# Side-chain swaps in a minibinder against a DJ-1/PfpI domain protein

The binder covered a largely hydrophobic surface on a DJ-1/PfpI domain-containing protein from Oceanospirillales: a strand open to backbone pairing, the C-terminal helix beside it, and the surrounding loops. The 63-residue minibinder paired its first strand with the target strand and laid its helix against the target helix. All structures and binding outcomes here were computed, and none was measured in an assay.

Target sequence: MPCPGVLRHVKGSDGKPLVAGRKVTGFSNSEEEAVGLTNVVPFLVEDMLKDQGGQYSKGDDWSSYVLVDGLLITGQNPGSSEATAQALLNKLS

Starting binder: MSEEEWKKAPKKFKKAVKKAAKLAKKKGKEVIVMHVIDPKKASSKEGLIAYRIKPNGKIEELA

Predicted complex (target, then binder):
Amino acid sequence: MPCPGVLRHVKGSDGKPLVAGRKVTGFSNSEEEAVGLTNVVPFLVEDMLKDQGGQYSKGDDWSSYVLVDGLLITGQNPGSSEATAQALLNKLS
Amino acid sequence: MSEEEWKKAPKKFKKAVKKAAKLAKKKGKEVIVMHVIDPKKASSKEGLIAYRIKPNGKIEELA
């Protein structure tokens, strides 16, 4: 599937998939279904993260939910943007 | 959730990324962030942000 910049091809500095073995979140399958795009998008973010070996978790749809695992910070949805930004700045403080 | 709320979130997030790049350079640290900013485009660069903020302060776009 030719999706340039798609995270599924991203490797960490050690050559493994970036998310492999890490606690991650991202736009959930239920959120994708709620916006009516499950059958339109080229891949589902939740599925991609799981396929890459990520330890996926989520909060309720549209809730603010952010995970930090070492150097990796992931936010579930657009409503998580402010919390994600704060976690980013806190990690680097 | 309204699309107008979603449109406002990326500006604050982008400002935070710029500040984070300055901190990463100052502290010699890195961080990787992934975040959906437009759920209607979550599988593309337009709706998904994935950045590595490097210890030299440069931002590498991962998605």

Swapped positions belong to the binder, and the residues they touched belong to the target. Each step started from the best design so far, and swaps were carried forward only where stated.

1. Glu30→Pro + Lys40→Tyr changed two loop residues that had rested on target Leu71 and Leu37, respectively. Per the model, the pair probably lowered affinity. Tyr40 added Val35, but Pro30 only grazed Leu71, and binder Ala24 and Lys29 left target Leu92. A rigid proline may have distorted the turn into the first strand.

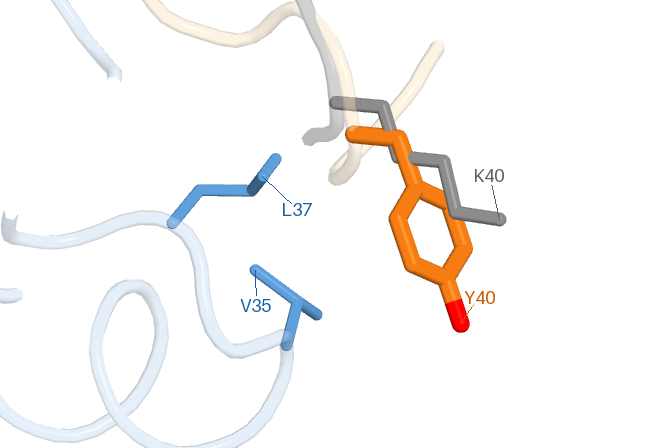
Lys40→Tyr beside target Val35 and Leu37, with the old side chain gray, the new one orange and target residues blue. Each close-up shows one of several predicted models, with close polar atoms joined by dashes; the description keeps to bonds found in a majority of the models.

2. Lys29→Ile + Val31→Phe + Ile37→Phe + Lys40→Leu altered the first strand and its flanking loops. Lys29 had touched target Leu92, Val31 had nestled among Ile73, Leu88 and Leu92, Ile37 had skimmed Pro78, and Lys40 had met Leu37. With these swaps introduced, the predicted verdict for binding was impairment. Phe31 gained Leu71 and Lys91 but lost Ile73, while Ile29 lost Leu92. The ring was perhaps too large for valine's niche.

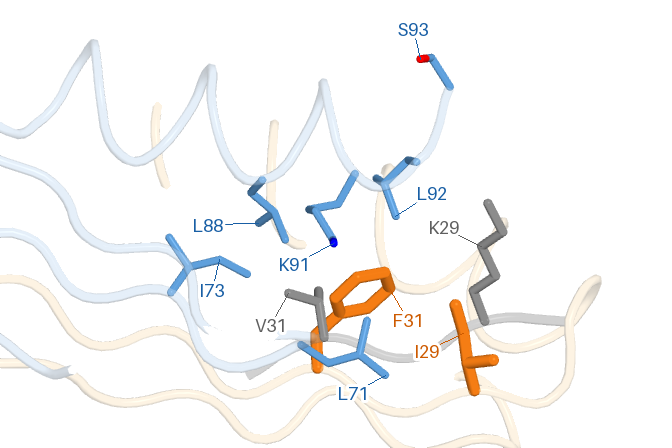
Val31→Phe + Lys29→Ile near target Leu71, Ile73, Leu88 and Leu92.

3. Lys8→Glu + Ile32→Val changed a helix residue with no lasting target contact and a strand residue lying on target Leu18 and Leu72. The computed verdict was neutral. Val32 kept those partners and the backbone hydrogen bonds to Leu71 and Ile73, and added packing against Leu71. Either β-branched side chain apparently suited the strand.

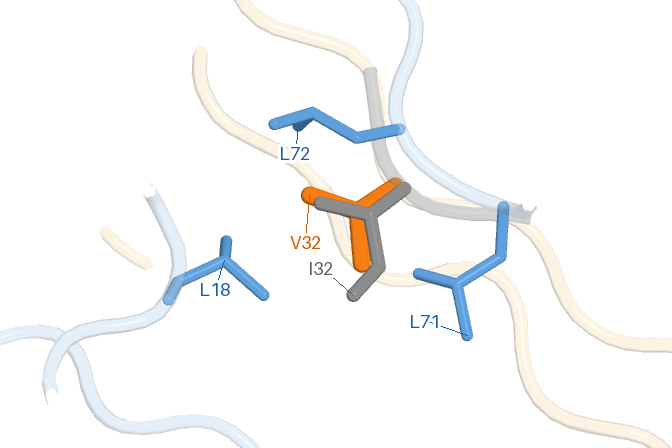
Ile32→Val against target Leu18, Leu71 and Leu72.

4. His35→Tyr + Ser43→Leu replaced a strand residue hydrogen-bonded to target Ser81 and a loop residue on Phe43. Set against the best design so far, the variant was indistinguishable in predicted binding. Tyr35 lost that bond but reached Gly75 and Pro78, and Leu43 added Pro4, Val45 and Met48. The extra packing may have offset the missing bond and contacts lost by binder Val36 and Ala42.

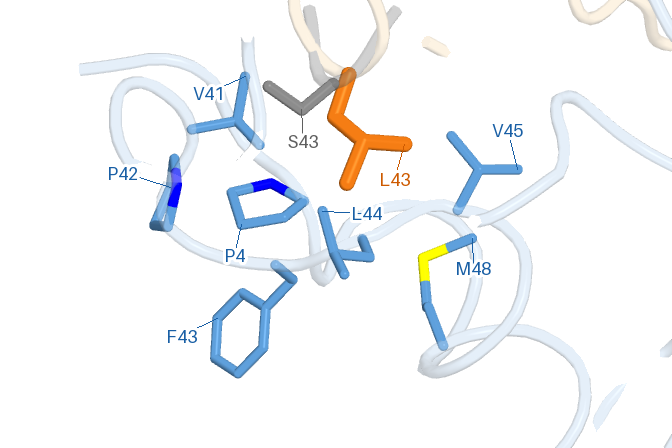
Ser43→Leu among target Pro4, Phe43, Val45 and Met48.

5. Ala9→Tyr + Val36→Leu enlarged a helix residue that had brushed target Pro78 and Ser81 and a strand residue seated on Phe27 and Pro78. Modelled affinity stood level with that of the best design so far. Tyr9 covered Pro78, Gly79 and Ser81, while Leu36 kept only Phe27, plausibly an even trade.

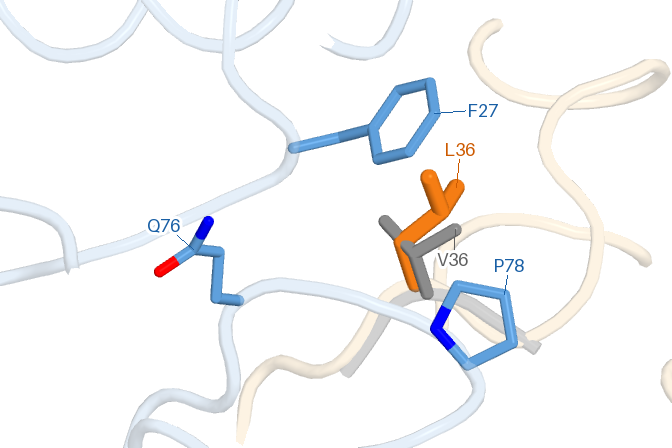
Val36→Leu beside target Phe27, Gln76 and Pro78.

6. Ala9→Phe + Leu23→Phe put two rings on the helix, where Ala9 had grazed target Pro78 and Ser81 and Leu23 had leaned on Leu92. According to the model, affinity probably fell. Phe23 added Leu71, but Phe9 found no stable partner, and binder Trp6 left target Trp62 and Pro78. The helix may have settled less favorably around the added bulk.

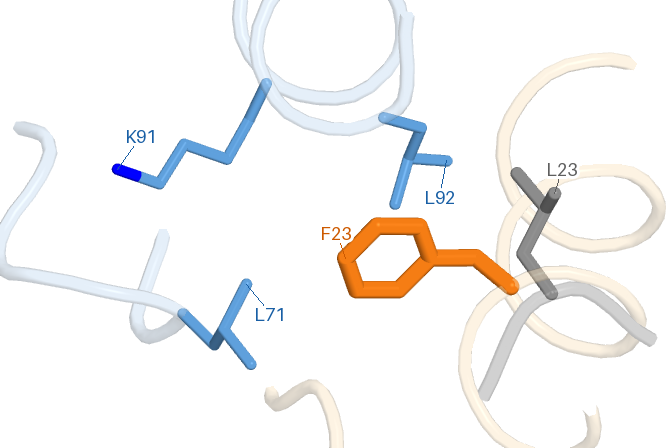
Leu23→Phe near target Leu71, Lys91 and Leu92, with the old binder overlaid on the new pose.

7. Phe13→Leu + Val17→Ala + Leu23→Phe + Ile53→Phe reworked the face against the target helix. Phe13 had contacted Thr84 and Ala85, Leu23 had met Leu92, and Ile53 and, faintly, Val17 had touched Leu88. The expected result for binding was no change. Leu13 kept both partners and Phe23 added Leu71, while Phe53 lost Leu88. New contacts from binder Ala16 and Ala20 to the target helix may have compensated.

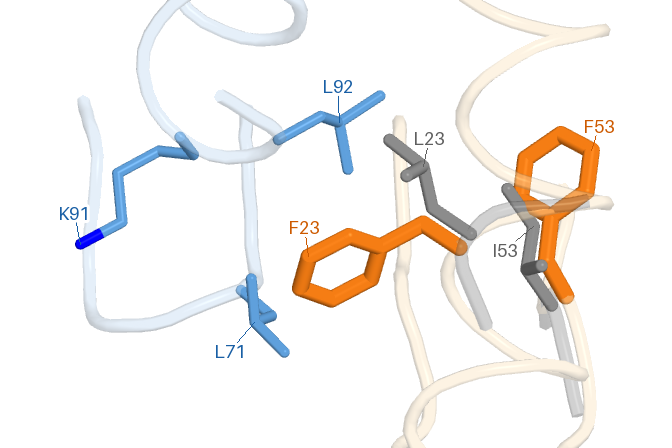
Leu23→Phe + Ile53→Phe with target Leu71, Lys91 and Leu92, the old binder superimposed on the new pose.

8. Glu30→Pro + Ala63→Asn changed the loop residue on target Leu71 and the C-terminal residue on Leu7. The computed verdict was a large loss. Both new residues made only glancing contacts, and binder Trp6 and Ala24 lost their target partners. As in step 1, proline was a suspect, though the contacts did not explain the size of the drop.

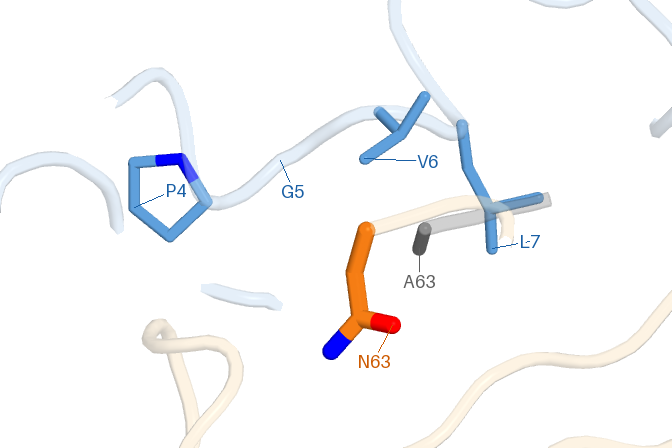
Ala63→Asn beside target Pro4, Gly5, Val6 and Leu7.

9. Met34→Arg + Pro39→Leu + Ala42→Trp + Ile53→His spanned both strands and the loop between them. Met34 had lain on target Leu7 and Thr74, with backbone hydrogen bonds to Ile73 and Gly75. Pro39 had touched Phe27 and Pro78, Ala42 had met Phe27, and Ile53 had met Leu88. Compared with the best design so far, predicted binding was far inferior. The binder could not be placed reliably. Burying arginine's charge at a hydrophobic site was one plausible cause among several.

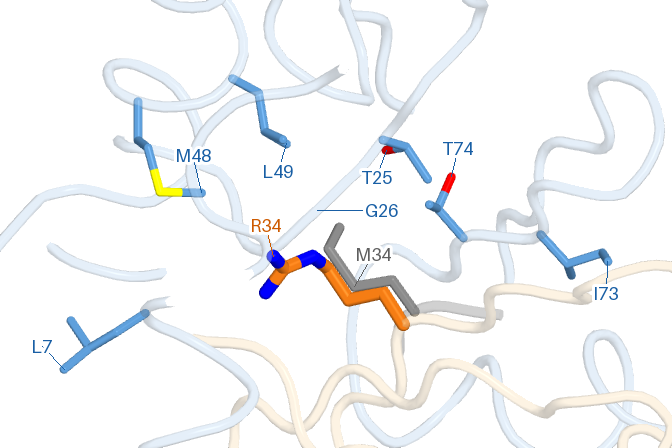
Met34→Arg with target Leu7, Leu49, Ile73 and Thr74.

10. Lys27→Met + Ile37→Tyr changed a helix residue just within reach of target Leu92 and Ser93 and a loop residue skimming Pro78. Predicted affinity stood far below that of the best design so far. No dependable bound arrangement emerged, and the faint original contacts did not explain why.

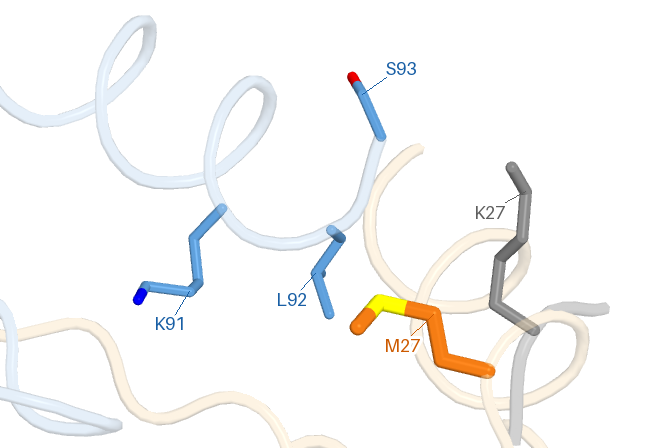
Lys27→Met near target Lys91, Leu92 and Ser93, with the variant overlaid on the earlier design's pose.

11. Pro10→His + His35→Asn replaced a helix proline lacking steady target contact and the strand residue bonded to target Ser81. Per the model, the pair probably boosted affinity, and both swaps were carried forward. Asn35 kept the hydrogen bond, His10 stayed off the target, and binder Met34 and Leu48 gained target Val6. Removing proline may have steadied the helix, or the compact amide may have fitted better; neither swap was tried alone.

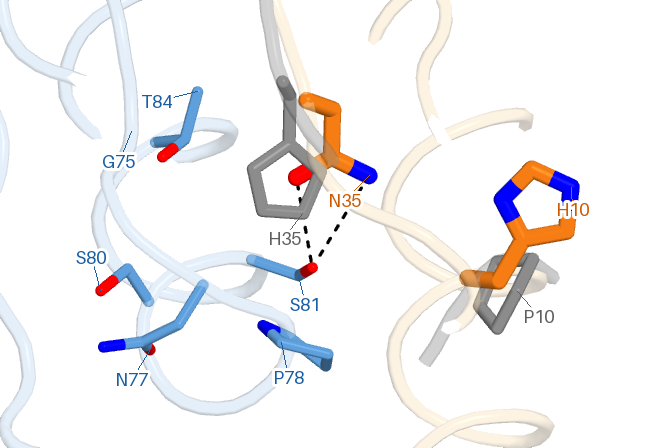
His35→Asn + Pro10→His with target Gly75, Asn77, Ser81 and Thr84.

12. Ile37→Val + Ser43→Asn altered the loop where Ile37 had grazed target Pro78 and Ser43 now rested on Val41 and Phe43. With both introduced, the forecast for binding was no change. Val37 remained marginal and Asn43 added Pro42, probably too peripheral a contact to matter.

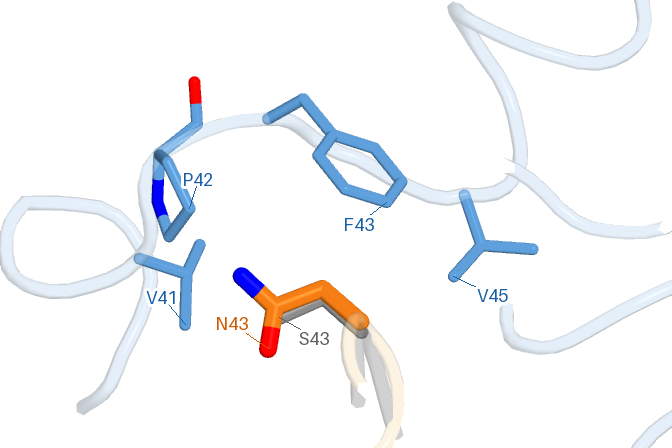
Ser43→Asn beside target Val41, Pro42 and Phe43.

13. Val33→Ala + Pro39→Ser trimmed a strand residue on target Ile73 and Leu88 and a loop residue on Phe27, Trp62 and Pro78. The modelled verdict was a loss. Ala33 no longer reached Ile73, while Ser39 kept proline's partners. A gap beside the paired strands or a looser loop could have been responsible.

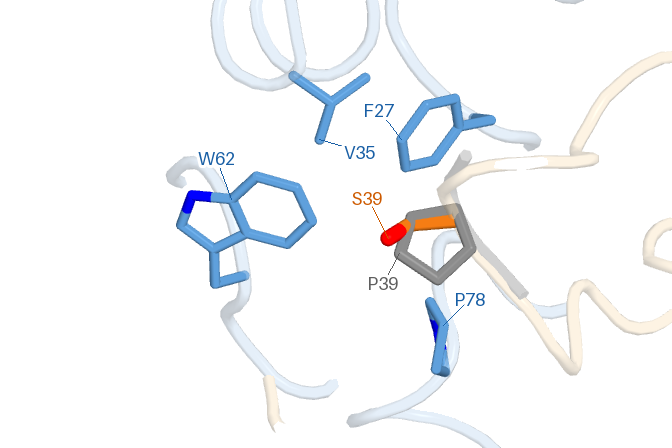
Pro39→Ser among target Phe27, Val35, Trp62 and Pro78.

14. Ala16→His + Leu23→Asp + Val36→Asp + Leu48→Ile changed the helix and both strands. Ala16 had touched target Ala85 and Leu89; Leu23, Leu92; Val36, Phe27 and Gln76 through Pro78; and Leu48, Val6 and Val45. Against the best design so far, computed binding was inferior. His16 kept only Ala85, Asp36 only Phe27, and Ile48 only Val6, while Asp23 stayed on Leu92. Stripping water from carboxylates at nonpolar surfaces was probably costly.

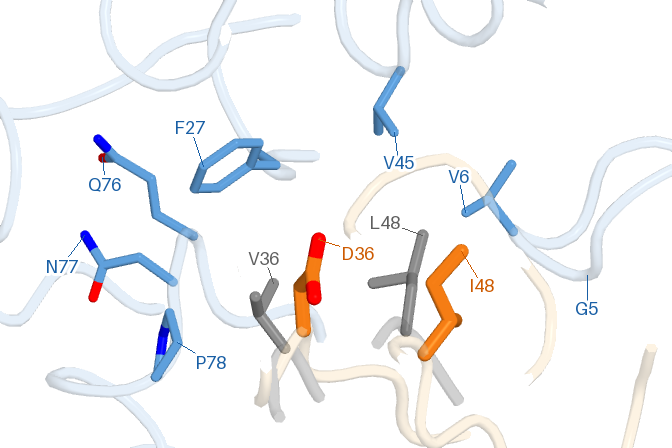
Val36→Asp + Leu48→Ile with target Val6, Phe27, Val45 and Pro78.

15. Met1→Ala + Ala63→Leu changed the termini, where Met1 had met target Gly79 and Ala63 had hovered by Pro4 through Leu7. Expected affinity stood level with that of the best design so far. Ala1 let go and Leu63 settled on Val6, suggesting a balanced exchange at the chain ends.

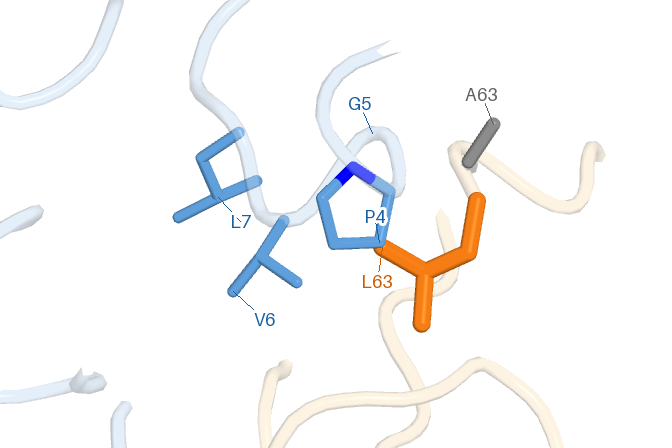
Ala63→Leu beside target Pro4, Gly5, Val6 and Leu7.

16. Ala9→Leu + Ile32→Val + Ser43→Asn + Ala63→Asn touched widely separated sites. Ala9 had brushed target Pro78 and Ser81, Ile32 had lain on Leu18, Leu71 and Leu72, Ser43 had met Val41 and Phe43, and Ala63 had skirted Pro4 through Leu7. The model indicated that affinity probably rose, and all four swaps were kept. Leu9 engaged Pro78, Val32 added Leu7, Asn43 hydrogen-bonded to the Phe43 backbone, and Asn63 rested on Pro4. Small gains may have added up, but no swap could be credited alone: Val32 and Asn43 had appeared in neutral steps, and Asn63 in a large predicted loss.

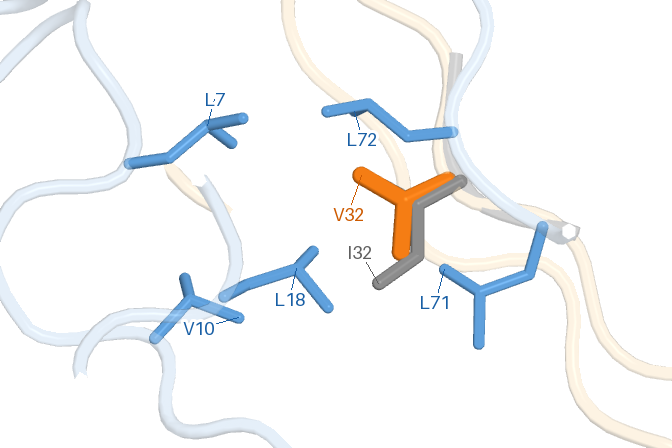
Ile32→Val among target Leu7, Leu18, Leu71 and Leu72.

The best design overall came from step 16 and carried Ala9→Leu + Pro10→His + Ile32→Val + His35→Asn + Ser43→Asn + Ala63→Asn. It was predicted to bind far better than the starting design, with a confidently modelled interface.

Final binder: MSEEEWKKLHKKFKKAVKKAAKLAKKKGKEVVVMNVIDPKKANSKEGLIAYRIKPNGKIEELN

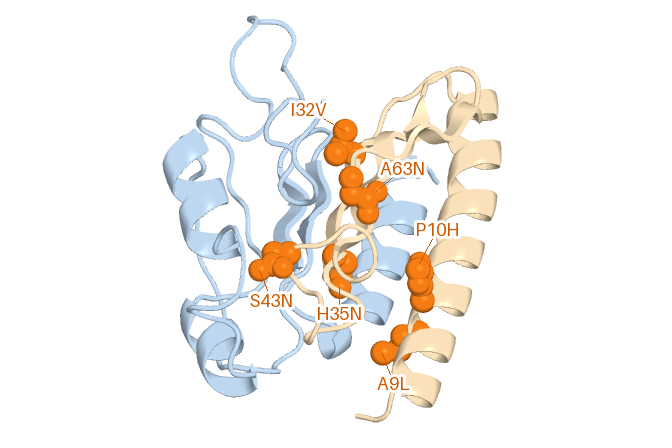
The final complex, with the target pale blue, the binder pale orange and side chains that differ from the start as orange spheres.

## What this target wants from a binder

The predictions favored an interface built on the binder's first strand, with positions 32 and 34 pairing through the backbone with target Leu71, Ile73 and Gly75. Moderate hydrophobic side chains suited this strand: valine at 31, 33 and 36, valine or isoleucine at 32, and methionine at 34. Position 35 suited a compact polar residue, and its asparagine ended up hydrogen-bonded to target Thr84 and the Asn77 backbone.

Around that strand, the favored design covered the target helix with binder Phe13, Ala16, Ala20, Leu23 and Ile53. Binder Leu9 and Pro39 gave nonpolar cover to target Pro78, and binder Asn43 offered an amide to the target Phe43 backbone.

The predictions disfavored variants with charges at hydrophobic binder positions 23, 34 and 36, proline at 30, aromatic rings at 31 or 37, or alanine at 33 with serine at 39. All of these came alongside other swaps, so each caution remained an inference.